# A nanobody against a bacterial 2Fe-2S ferredoxin domain

A methionine on one of the target's helices stands amid this binding site, with acidic residues nearby and a cysteine-rich stretch alongside. The target is a 2Fe-2S ferredoxin-type domain-containing protein from Pseudomonadota, and the binder is a nanobody. Every structure and binding outcome here is a computed prediction, with no measurement behind it.

Target sequence: MPEVRVKGRDGTEQVLDAAEGTQLMETLRDSGLGVDGTCGGACSCGTCHVYVSAEWSARLPAKSEDEAMMLEALAEYVPLREGSRLSCQIRLEREVSGIVVEVAPAVE

Starting nanobody: EVQLVESGGGLVQAGGSLRLFCAASGFTIDDSNMAWLRQAPGKRREWVALILSNGKPLYADSVKDRFTISRDNAKNTVSLQMNSLKPEDTAIYFCARFDDARIDLWGQGTQVTVSS

Predicted structure:
């Protein structure tokens, strides 16, 4: 089972076990660590934004144009960092077990 | 049949205004992030305005304070009010639906031409 190392918005740190092939957003939402799924669990309201550590960011597939566009739209409302990703776009396979992320501030 | 149909494009002088409409059918727009994008000749498609499912509007810097995105849930439409138009706003404007930070539905586009 892929493991996810996550720091929540409140500073809470956890190691989570995820089902292989699922979205990172689903694991974070179900953990109660500040990823709010109130818009149906999709990235539709920008609540799935995370900061991926530099080491792990380099190992992920490049952002799609759509993901990059959504992050650009959010940039005026929340801080972006080098490791900014939308967690719905990160599929948890064995290759990313041990991924390190921090939950970004919500867009409100 | 799930569709987006844009309308309201046309020719307008610089400094003028235009209102675009996007009619959705086959789904309810209040459950989705809806966006306007544009593509000028020889350029990449770029985002213009986004209205999140919770109603929050976001704008590209180039159109901020000139364009307003709105949603009418009763009519199942999204609109884009474009004020103080400039020649660089000339483009085909597309309405789009985002699902999980991916665009999964596009309209056919409506042409906006701003003459100097």
């Amino acid at each position: 089972m892929p493991e996810v190392r996550v720091k929540g918005r409140d500073g809470t740190e956890q190691v989570l076990d995820a089902a292989e092939g699922t979205q990172l957003m689903e694991t974070l939402r179900d953990s109660g660590l500040g990823v709010d799924g109130t818009c149906g669990g999709a990235c539709s309201c920008g609540t799935c934004h995370v900061y991926v550590s530099a080491e792990w960011s380099a190992r992920l597939p490049a952002k799609s144009e759509d993901e990059a566009m959504m992050l650009e739209a959010l940039a005026e409302y929340v801080p972006l960092r080098e490791g900014s990703r939308l967690s719905c776009q990160i599929r948890l396979e064995r290759e990313v077990s041990g991924i390190v992320v921090e939950v970004a501030p919500a867009v409100e | 049949e799930v569709q987006l149909v844009e309308s309201g494009g046309g020719l307008v002088q610089a400094g003028g205004s235009l209102r675009l409409f996007c009619a959705a059918s086959g789904f309810t727009i209040d459950d989705s992030n809806m966006a306007w994008l544009r593509q000028a000749p020889g350029k990449r498609r770029e985002w213009v305005a986004l209205i999140l499912s919770n109603g929050k509007p976001l704008y590209a810097d180039s159109v901020k304070d000139r364009f307003t995105i709105s949603r009418d849930n009763a009519k199942n439409t999204v609109s884009l009010q474009m004020n103080s138009l400039k020649p660089e706003d000339t483009a085909i404007y597309f309405c789009a639906r985002f699902d999980d930070a991916r665009i999964d539905l596009w309209g056919q586009g409506t042409q906006v031409t701003v003459s100097s």

Numbering runs sequentially along each chain, without an antibody scheme. That methionine is the target's Met70, which meets the binder's Leu50 and Phe98. Binder CDR2 also reaches target Ala73 and Tyr77, while CDR3 hydrogen-bonds to target Gln23, Asp66 and Gln89. Replacements are always in the binder, and each mutant is built on and compared with the incumbent, the best design so far.

## Around the target's Met70

Asn33 to Ile in CDR1, with Ala101 to Met in CDR3, leaves predicted affinity about level. Ile33 gives up a hydrogen bond to the backbone of target Ser44 but adds packing on Met70. Met101 extends beyond target Gln89 to Cys43, Met70, Leu86 and Cys88. The added nonpolar contact brings no net gain, so the starting design stays.

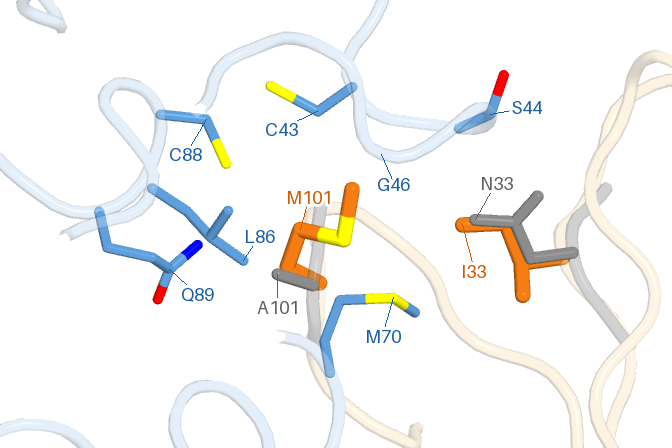
Ala101 to Met and Asn33 to Ile near target Ser44, Met70 and Gln89, with old side chains gray, new ones orange and target residues blue. Here and below, any dashes link polar atoms that lie close in one sampled model; the description keeps to bonds found in a majority of the models.

Pro57 to Val in CDR2, with Phe98 to Tyr and Asp99 to Tyr in CDR3, also ranks about the same. Tyr98 keeps target Met70, trades Met69 for Asp66 and hydrogen-bonds to the Asp66 backbone. Tyr99 finds target Gly40 where aspartate had no steady partner, and Val57, like proline, only grazes Tyr77.

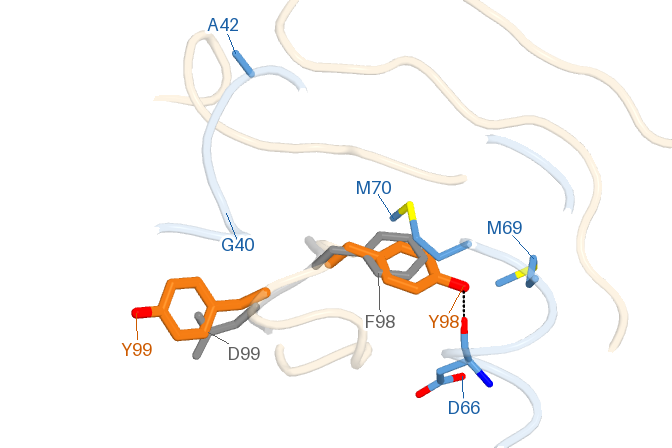
Phe98 to Tyr and Asp99 to Tyr, with target Gly40, Asp66, Met69 and Met70.

With Leu50 to Tyr in CDR2 and Ala101 to Gly, the modelled interaction is essentially unchanged. The larger Tyr50 adds target Ala73 to its Met70 contact, while Gly101, lacking a side chain, no longer packs on Gln89. Binder Asn33 gains a hydrogen bond to target Ser44. Gains and losses may cancel.

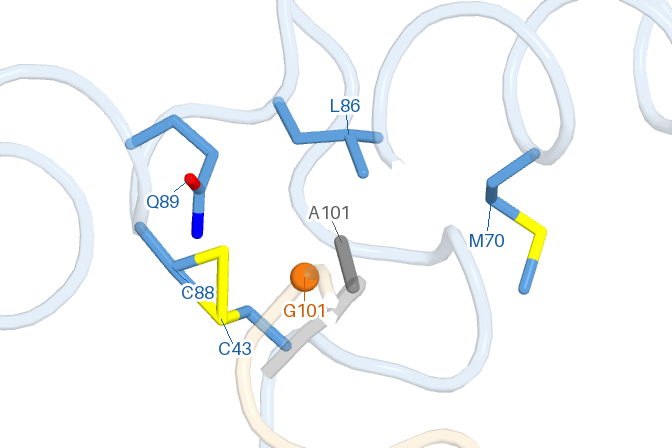
Ala101 to Gly beside target Leu86, Cys88 and Gln89.

## CDR2 and CDR3 along the cysteine-rich stretch and helix

Leu52 to Pro and Leu58 to Asp in CDR2, plus Phe98 to Trp, give a mutant that ranks lower. It has no reliable docked arrangement, so explanations are inferences from the old contacts. Proline constrains the backbone where leucine touched target Cys45, aspartate puts charge against Ala73 and Tyr77, and tryptophan may crowd the methionines.

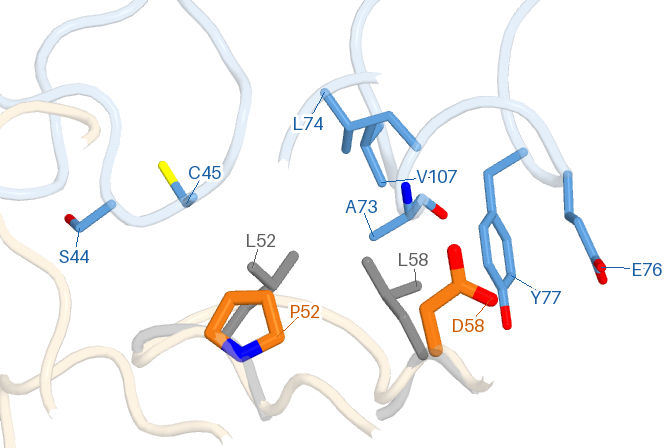
Leu58 to Asp and Leu52 to Pro, laid onto the incumbent's pose near target Cys45, Ala73 and Tyr77.

Predicted affinity falls for Leu52 to Glu, Ser53 to Asp and Asp100 to Tyr. Again the binder's placement is uncertain. CDR2 gains acidic groups near target Cys45 and Ser44, and CDR3 loses the carboxylate that bonded to Gln23. The blame cannot be divided among them.

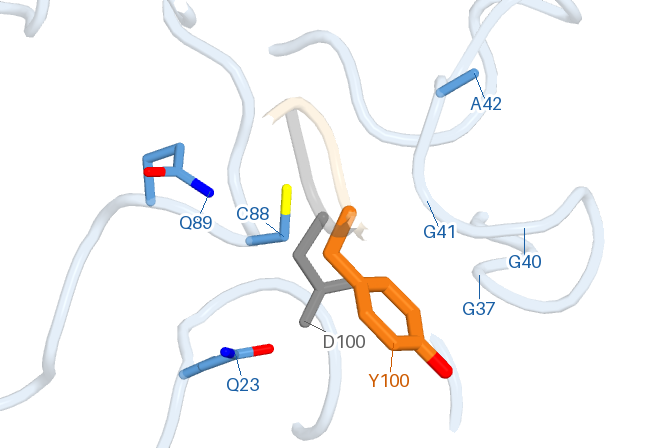
Asp100 to Tyr near target Gln23, Cys88 and Gln89.

Asn54 to Val and Tyr59 to Leu in CDR2, together with Asp100 to Ser, make little difference to the ranking. The CDR2 positions have at most faint contact before and after. Ser100 loses the hydrogen bond to target Gln23 but keeps the Cys88 packing and its own backbone bond to Gln89, so the Gln23 bond seems dispensable here.

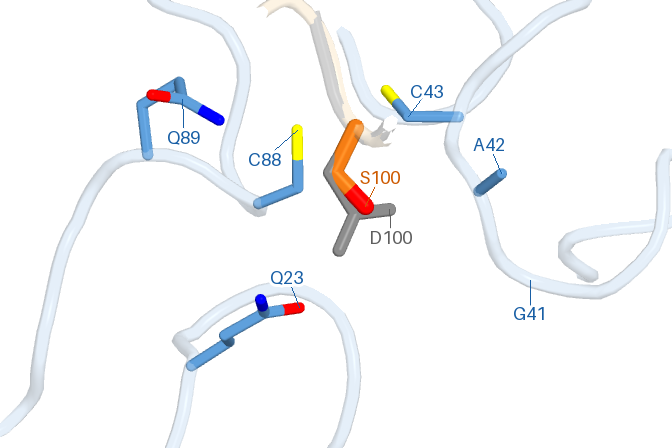
Asp100 to Ser among target Gln23, Cys88 and Gln89.

The combination of Leu50 to Val, Ser53 to His and Asp100 to Thr is inferior by the score. No dependable complex emerges. Valine may be too short for target Met70, histidine adds bulk near Ser44, and branched threonine may fit less easily than serine against Cys88.

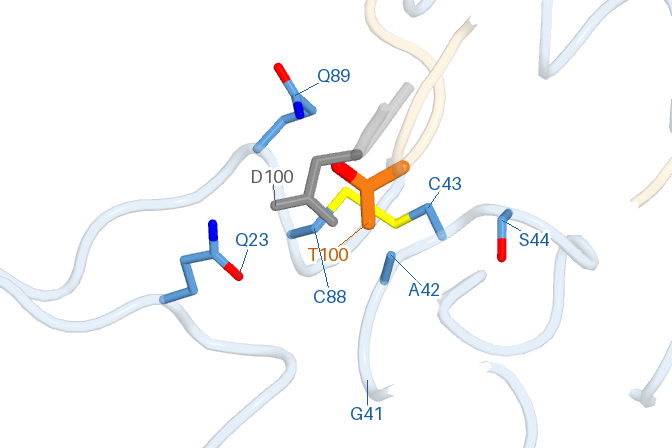
Asp100 to Thr, laid onto the incumbent's pose beside target Gln23, Cys88 and Gln89.

Tyr59 to Thr, Phe98 to His and Asp100 to Glu make the modelled interaction weaker, with the docking unresolved. Tyr59 hardly reached target Glu76, so suspicion falls on CDR3. Histidine offers the target's methionines a more polar ring, and glutamate may overreach the space by Gln23 and Cys88.

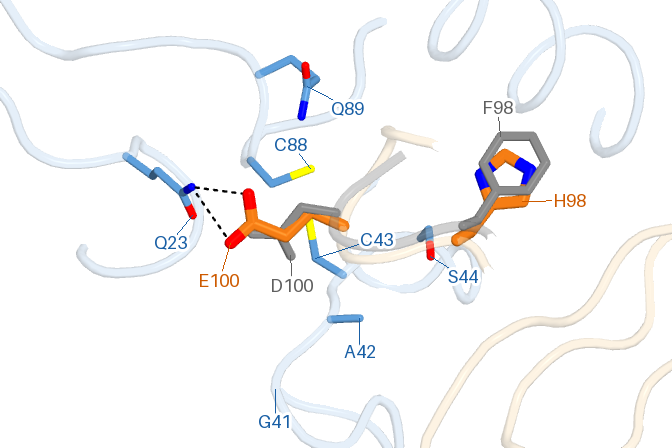
Asp100 to Glu and Phe98 to His, with target Gln23, Cys43, Cys88 and Gln89.

A mutant carrying Asn33 to Ser, Leu52 to Ile and Phe98 to Glu ranks lower too, and its position cannot be trusted. Ser33 and Ile52 reshape side chains that met target Ser44 and Cys45. Glu98 is the harshest change chemically, putting negative charge where a ring covered target Met69 and Met70, close to Asp66.

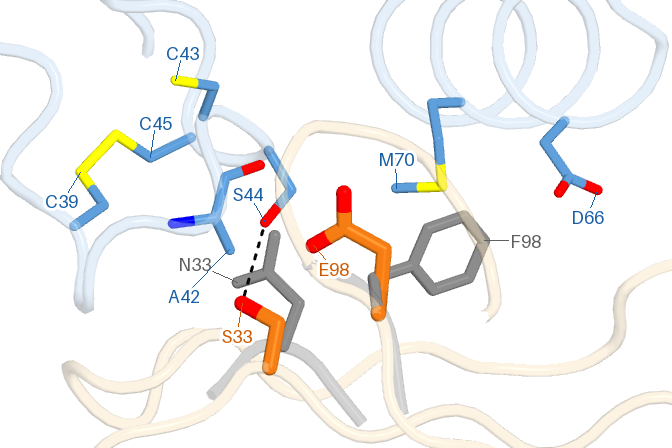
Phe98 to Glu and Asn33 to Ser near target Ser44, Asp66 and Met70.

For Leu52 to Thr with Leu58 to Pro, predicted affinity falls. The model finds no convincing placement. Both replacements shrink the nonpolar surface that CDR2 presented to target Cys45, Ala73 and Tyr77, and proline may also distort the backbone.

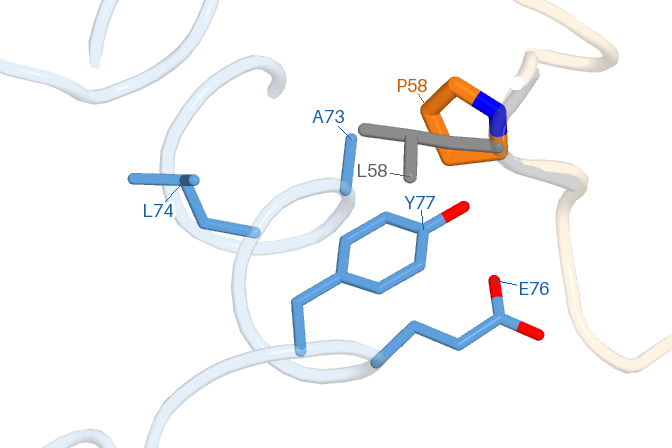
Leu58 to Pro facing target Ala73, Leu74, Glu76 and Tyr77.

## The rim at the target's Asp36 and Cys39

Asp31 to Tyr in CDR1 and Asn54 to Arg in CDR2 produce a mutant far superior by the score. Asp31 had no lasting partner, whereas Tyr31 packs on target Cys39. Asn54 only brushed target Cys45, but the long, positive Arg54 forms salt bridges with Asp36 and Glu108. Elsewhere, binder Phe98 adds packing on target Asp66, and binder Asp61 no longer sits close to the like-charged Glu76. Shedding an acid and adding a base plausibly suits this acidic target. Both replacements enter the new incumbent.

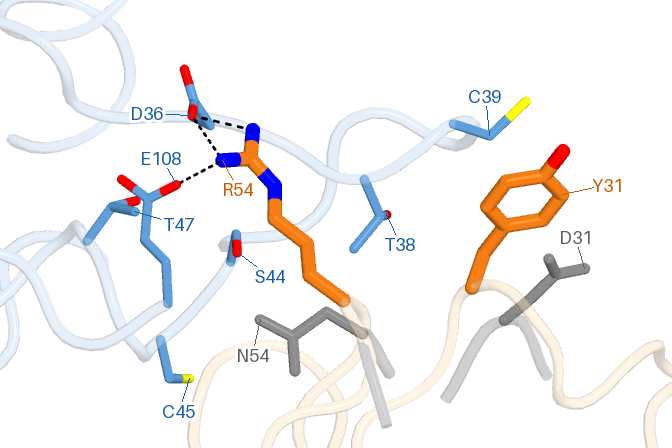
Asn54 to Arg and Asp31 to Tyr, with target Asp36, Cys39 and Glu108.

Reverting Tyr31 to Asp while changing Asn33 to Leu weakens the modelled interaction. Leu33 packs on target Ser44 and Met70, more contact than asparagine makes in this incumbent, but Asp31 only skims Cys39. Binder Leu50 slips from target Met70 to Ala73, framework Lys64 loses its salt bridge to target Glu76, and binder Asp61 approaches that acid again. This is consistent with a useful Tyr31, though Leu33 could be responsible.

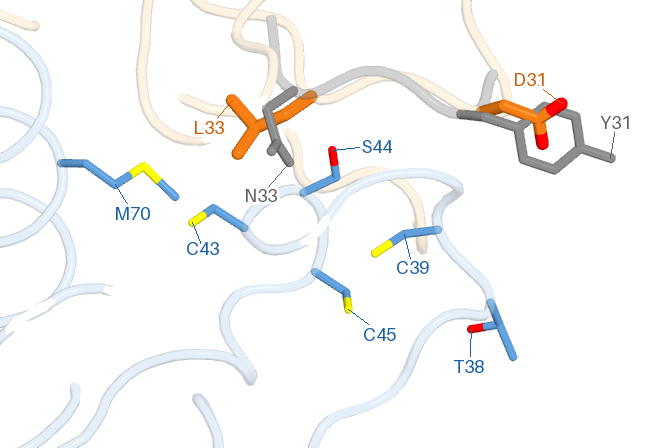
Asn33 to Leu and Tyr31 to Asp beside target Cys39, Ser44 and Met70.

## The target's Asp66 and the helical face

Predicted affinity falls sharply with Asp100 to Ser and Ile103 to Lys in CDR3, and no credible complex forms. Ile103 packed on target Asp66 and bonded to it through its own backbone, a fit that lysine may lose despite its complementary charge. Ser100 was tolerated earlier, which casts suspicion on Lys103. However, Asp100 in this incumbent also engages target Ala42 and the Cys43 backbone, so removing it may now cost more.

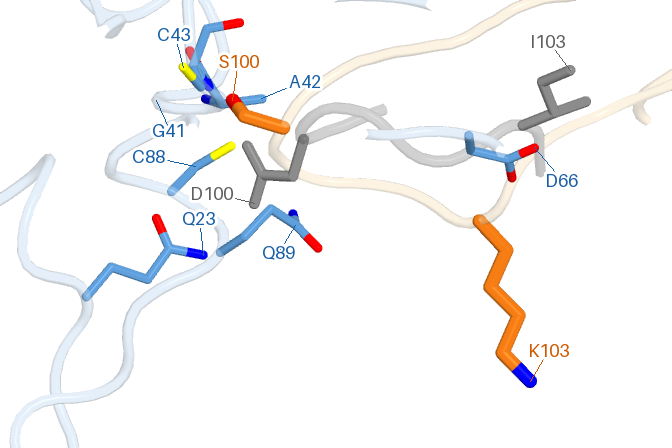
Asp100 to Ser and Ile103 to Lys, laid onto the incumbent's pose near target Gln23, Cys43 and Asp66.

Leu50 to Ile with Phe98 to Tyr ranks higher. Ile50 keeps the packing on target Met70. Tyr98 retains the ring's contacts with target Asp66 and Met70, and its hydroxyl allows a hydrogen bond to the Asp66 backbone. Framework Trp47 also gains packing on target Glu72. The same tyrosine bond appeared earlier without a net gain, so the benefit may depend on Ile50 or on the other surrounding residues. Both replacements are carried forward.

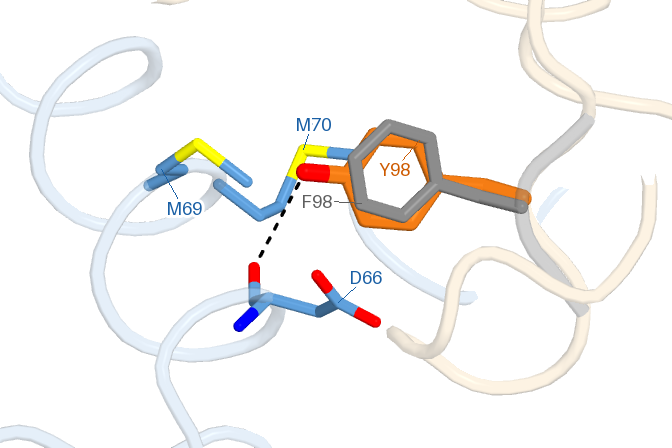
Phe98 to Tyr with target Asp66, Met69 and Met70.

After Tyr31 to Thr and Leu58 to Val, the modelled interaction is much weaker. Position 31 makes only light contact either way in this comparison. The shorter Val58 keeps target Ala73 and Tyr77 but exchanges nonpolar Leu74 for Glu76. Binder Arg54 loses its salt bridge to target Asp36, and binder Lys56 leaves Val107. New hydrogen bonds from CDR2 to target Tyr77 and Glu108 apparently do not compensate.

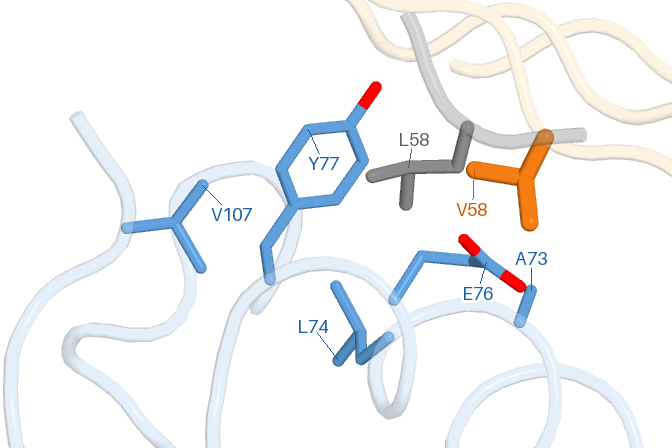
Leu58 to Val against target Ala73, Leu74, Glu76 and Tyr77.

## The target's Ser44, Gln89 and their neighbours

Asn33 to Phe with Arg102 to Ile in CDR3 is far inferior by the score. Phe33 spreads from target Met70 onto Ser44 and Cys45, while Ile102 touches Gln89 but cannot supply arginine's hydrogen bond. Binder Arg54 again loses its salt bridge to target Asp36, and binder Leu58 loses Leu74. These distant losses suggest a shift of the whole binder, perhaps forced by the bulky ring.

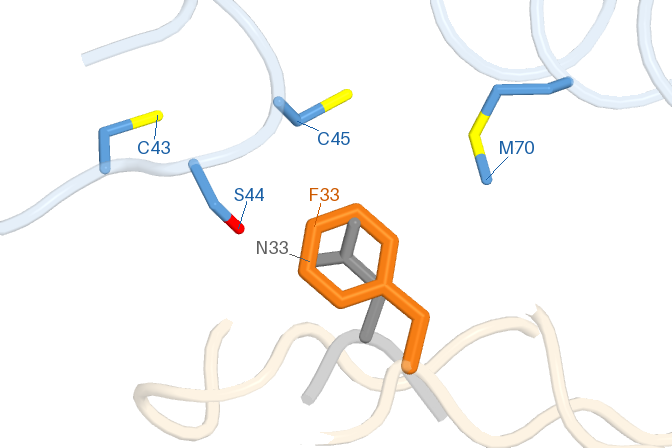
Asn33 to Phe among target Cys43, Ser44, Cys45 and Met70.

Tyr98 to Ile and Ile103 to Asn send the mutant far lower in the ranking, with no trustworthy docking. Both original residues gripped target Asp66. Isoleucine at 98 has neither the ring that covered Met70 nor the hydroxyl, and asparagine at 103 offers less nonpolar surface, so CDR3 probably loses its hold on this helix.

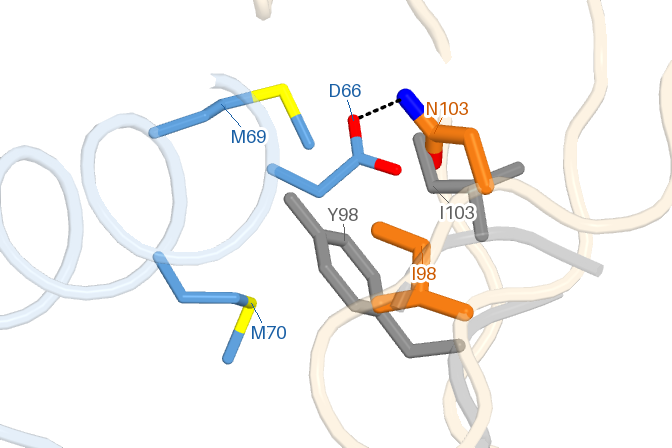
Tyr98 to Ile and Ile103 to Asn near target Asp66, Met69 and Met70.

With Pro57 to Gly, Ala101 to Tyr and Arg102 to Leu, predicted affinity falls steeply and the complex is poorly defined. Ala101 lay against target Leu86 and Gln89, with a backbone bond to Glu67. Flexible methionine was accommodated there earlier, but a rigid ring may not be. Leu102 cannot make arginine's bond to target Gln89, and glycine may loosen CDR2 near Tyr77.

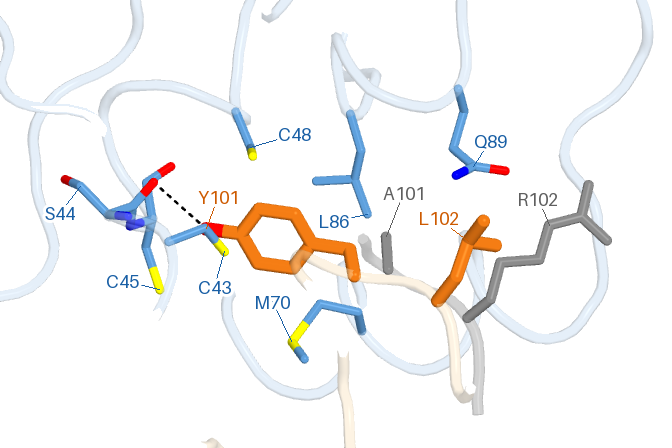
Ala101 to Tyr and Arg102 to Leu near target Met70, Leu86 and Gln89.

Asn33 to Ile, Ser53 to Asp and Tyr59 to His make the modelled interaction stronger. Position 33 moves its packing from target Met70 to Cys45. Ser53 had no steady partner, whereas Asp53 rests on target Thr38 and Ser44 and hydrogen-bonds to the latter. His59 bonds through its backbone to target Glu76, which tyrosine scarcely reached. Binder Asp100 gains packing on target Ala42, although Ala101 loses its Glu67 bond. Ile33 and Asp53 appeared earlier in a level and a lower-ranked mutant respectively, so context evidently matters. All three replacements are kept.

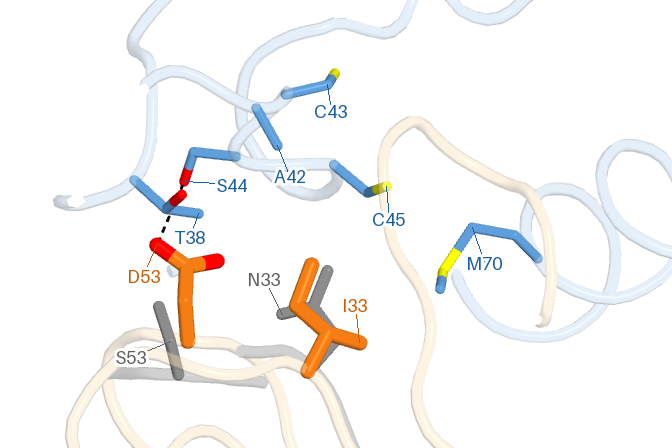
Asn33 to Ile and Ser53 to Asp, with target Thr38, Ser44, Cys45 and Met70.

## What the target wants

That mutant is the overall best. It ranks far higher than the start, has a confidently predicted interface, and carries the new residues Tyr31, Ile33, Ile50, Asp53, Arg54, His59 and Tyr98.

Final nanobody: EVQLVESGGGLVQAGGSLRLFCAASGFTIDYSIMAWLRQAPGKRREWVAIILDRGKPLHADSVKDRFTISRDNAKNTVSLQMNSLKPEDTAIYFCARYDDARIDLWGQGTQVTVSS

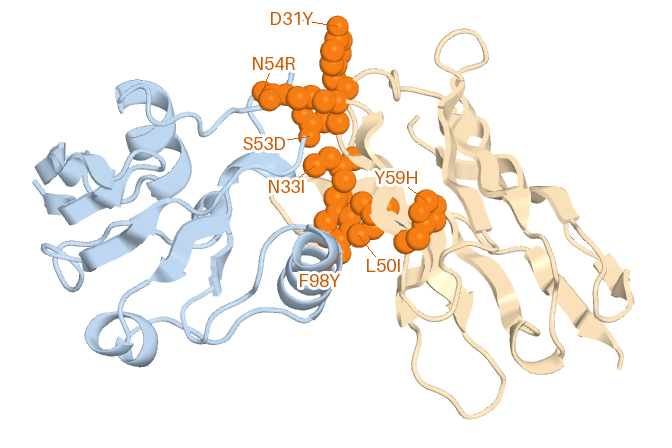
The whole final complex, with the target pale blue, the binder pale orange and side chains that differ from the start as orange spheres.

The predictions favor a nonpolar centre. Binder Ile50 and Tyr98 cover target Met70, framework Leu37 and Trp47 cover Met69, and Leu58 lies across Ala73, Leu74 and Tyr77. Along the cysteine-rich stretch, they favor binder Tyr31 on target Cys39, a medium-sized Ile33 on Cys45, and Asp53 as a hydrogen-bond partner for Ser44.

Around that centre, they favor positive side chains facing the target's acids: binder Arg54 to Asp36 and Glu108, binder Lys64 to Glu76, and binder Arg44 to Glu65. In CDR3, the preferred arrangement has Tyr98 and Ile103 holding target Asp66, while Asp100, a small Ala101 and Arg102 meet Gln89.

The predictions argue against shortening binder Leu58, replacing Leu52 or Ile103, using anything tested other than Phe or Tyr at 98, making 102 nonpolar, or placing rings at 33, 100 or 101. Since replacements always came in groups, these are patterns across mutants, and none establishes the effect of a single residue.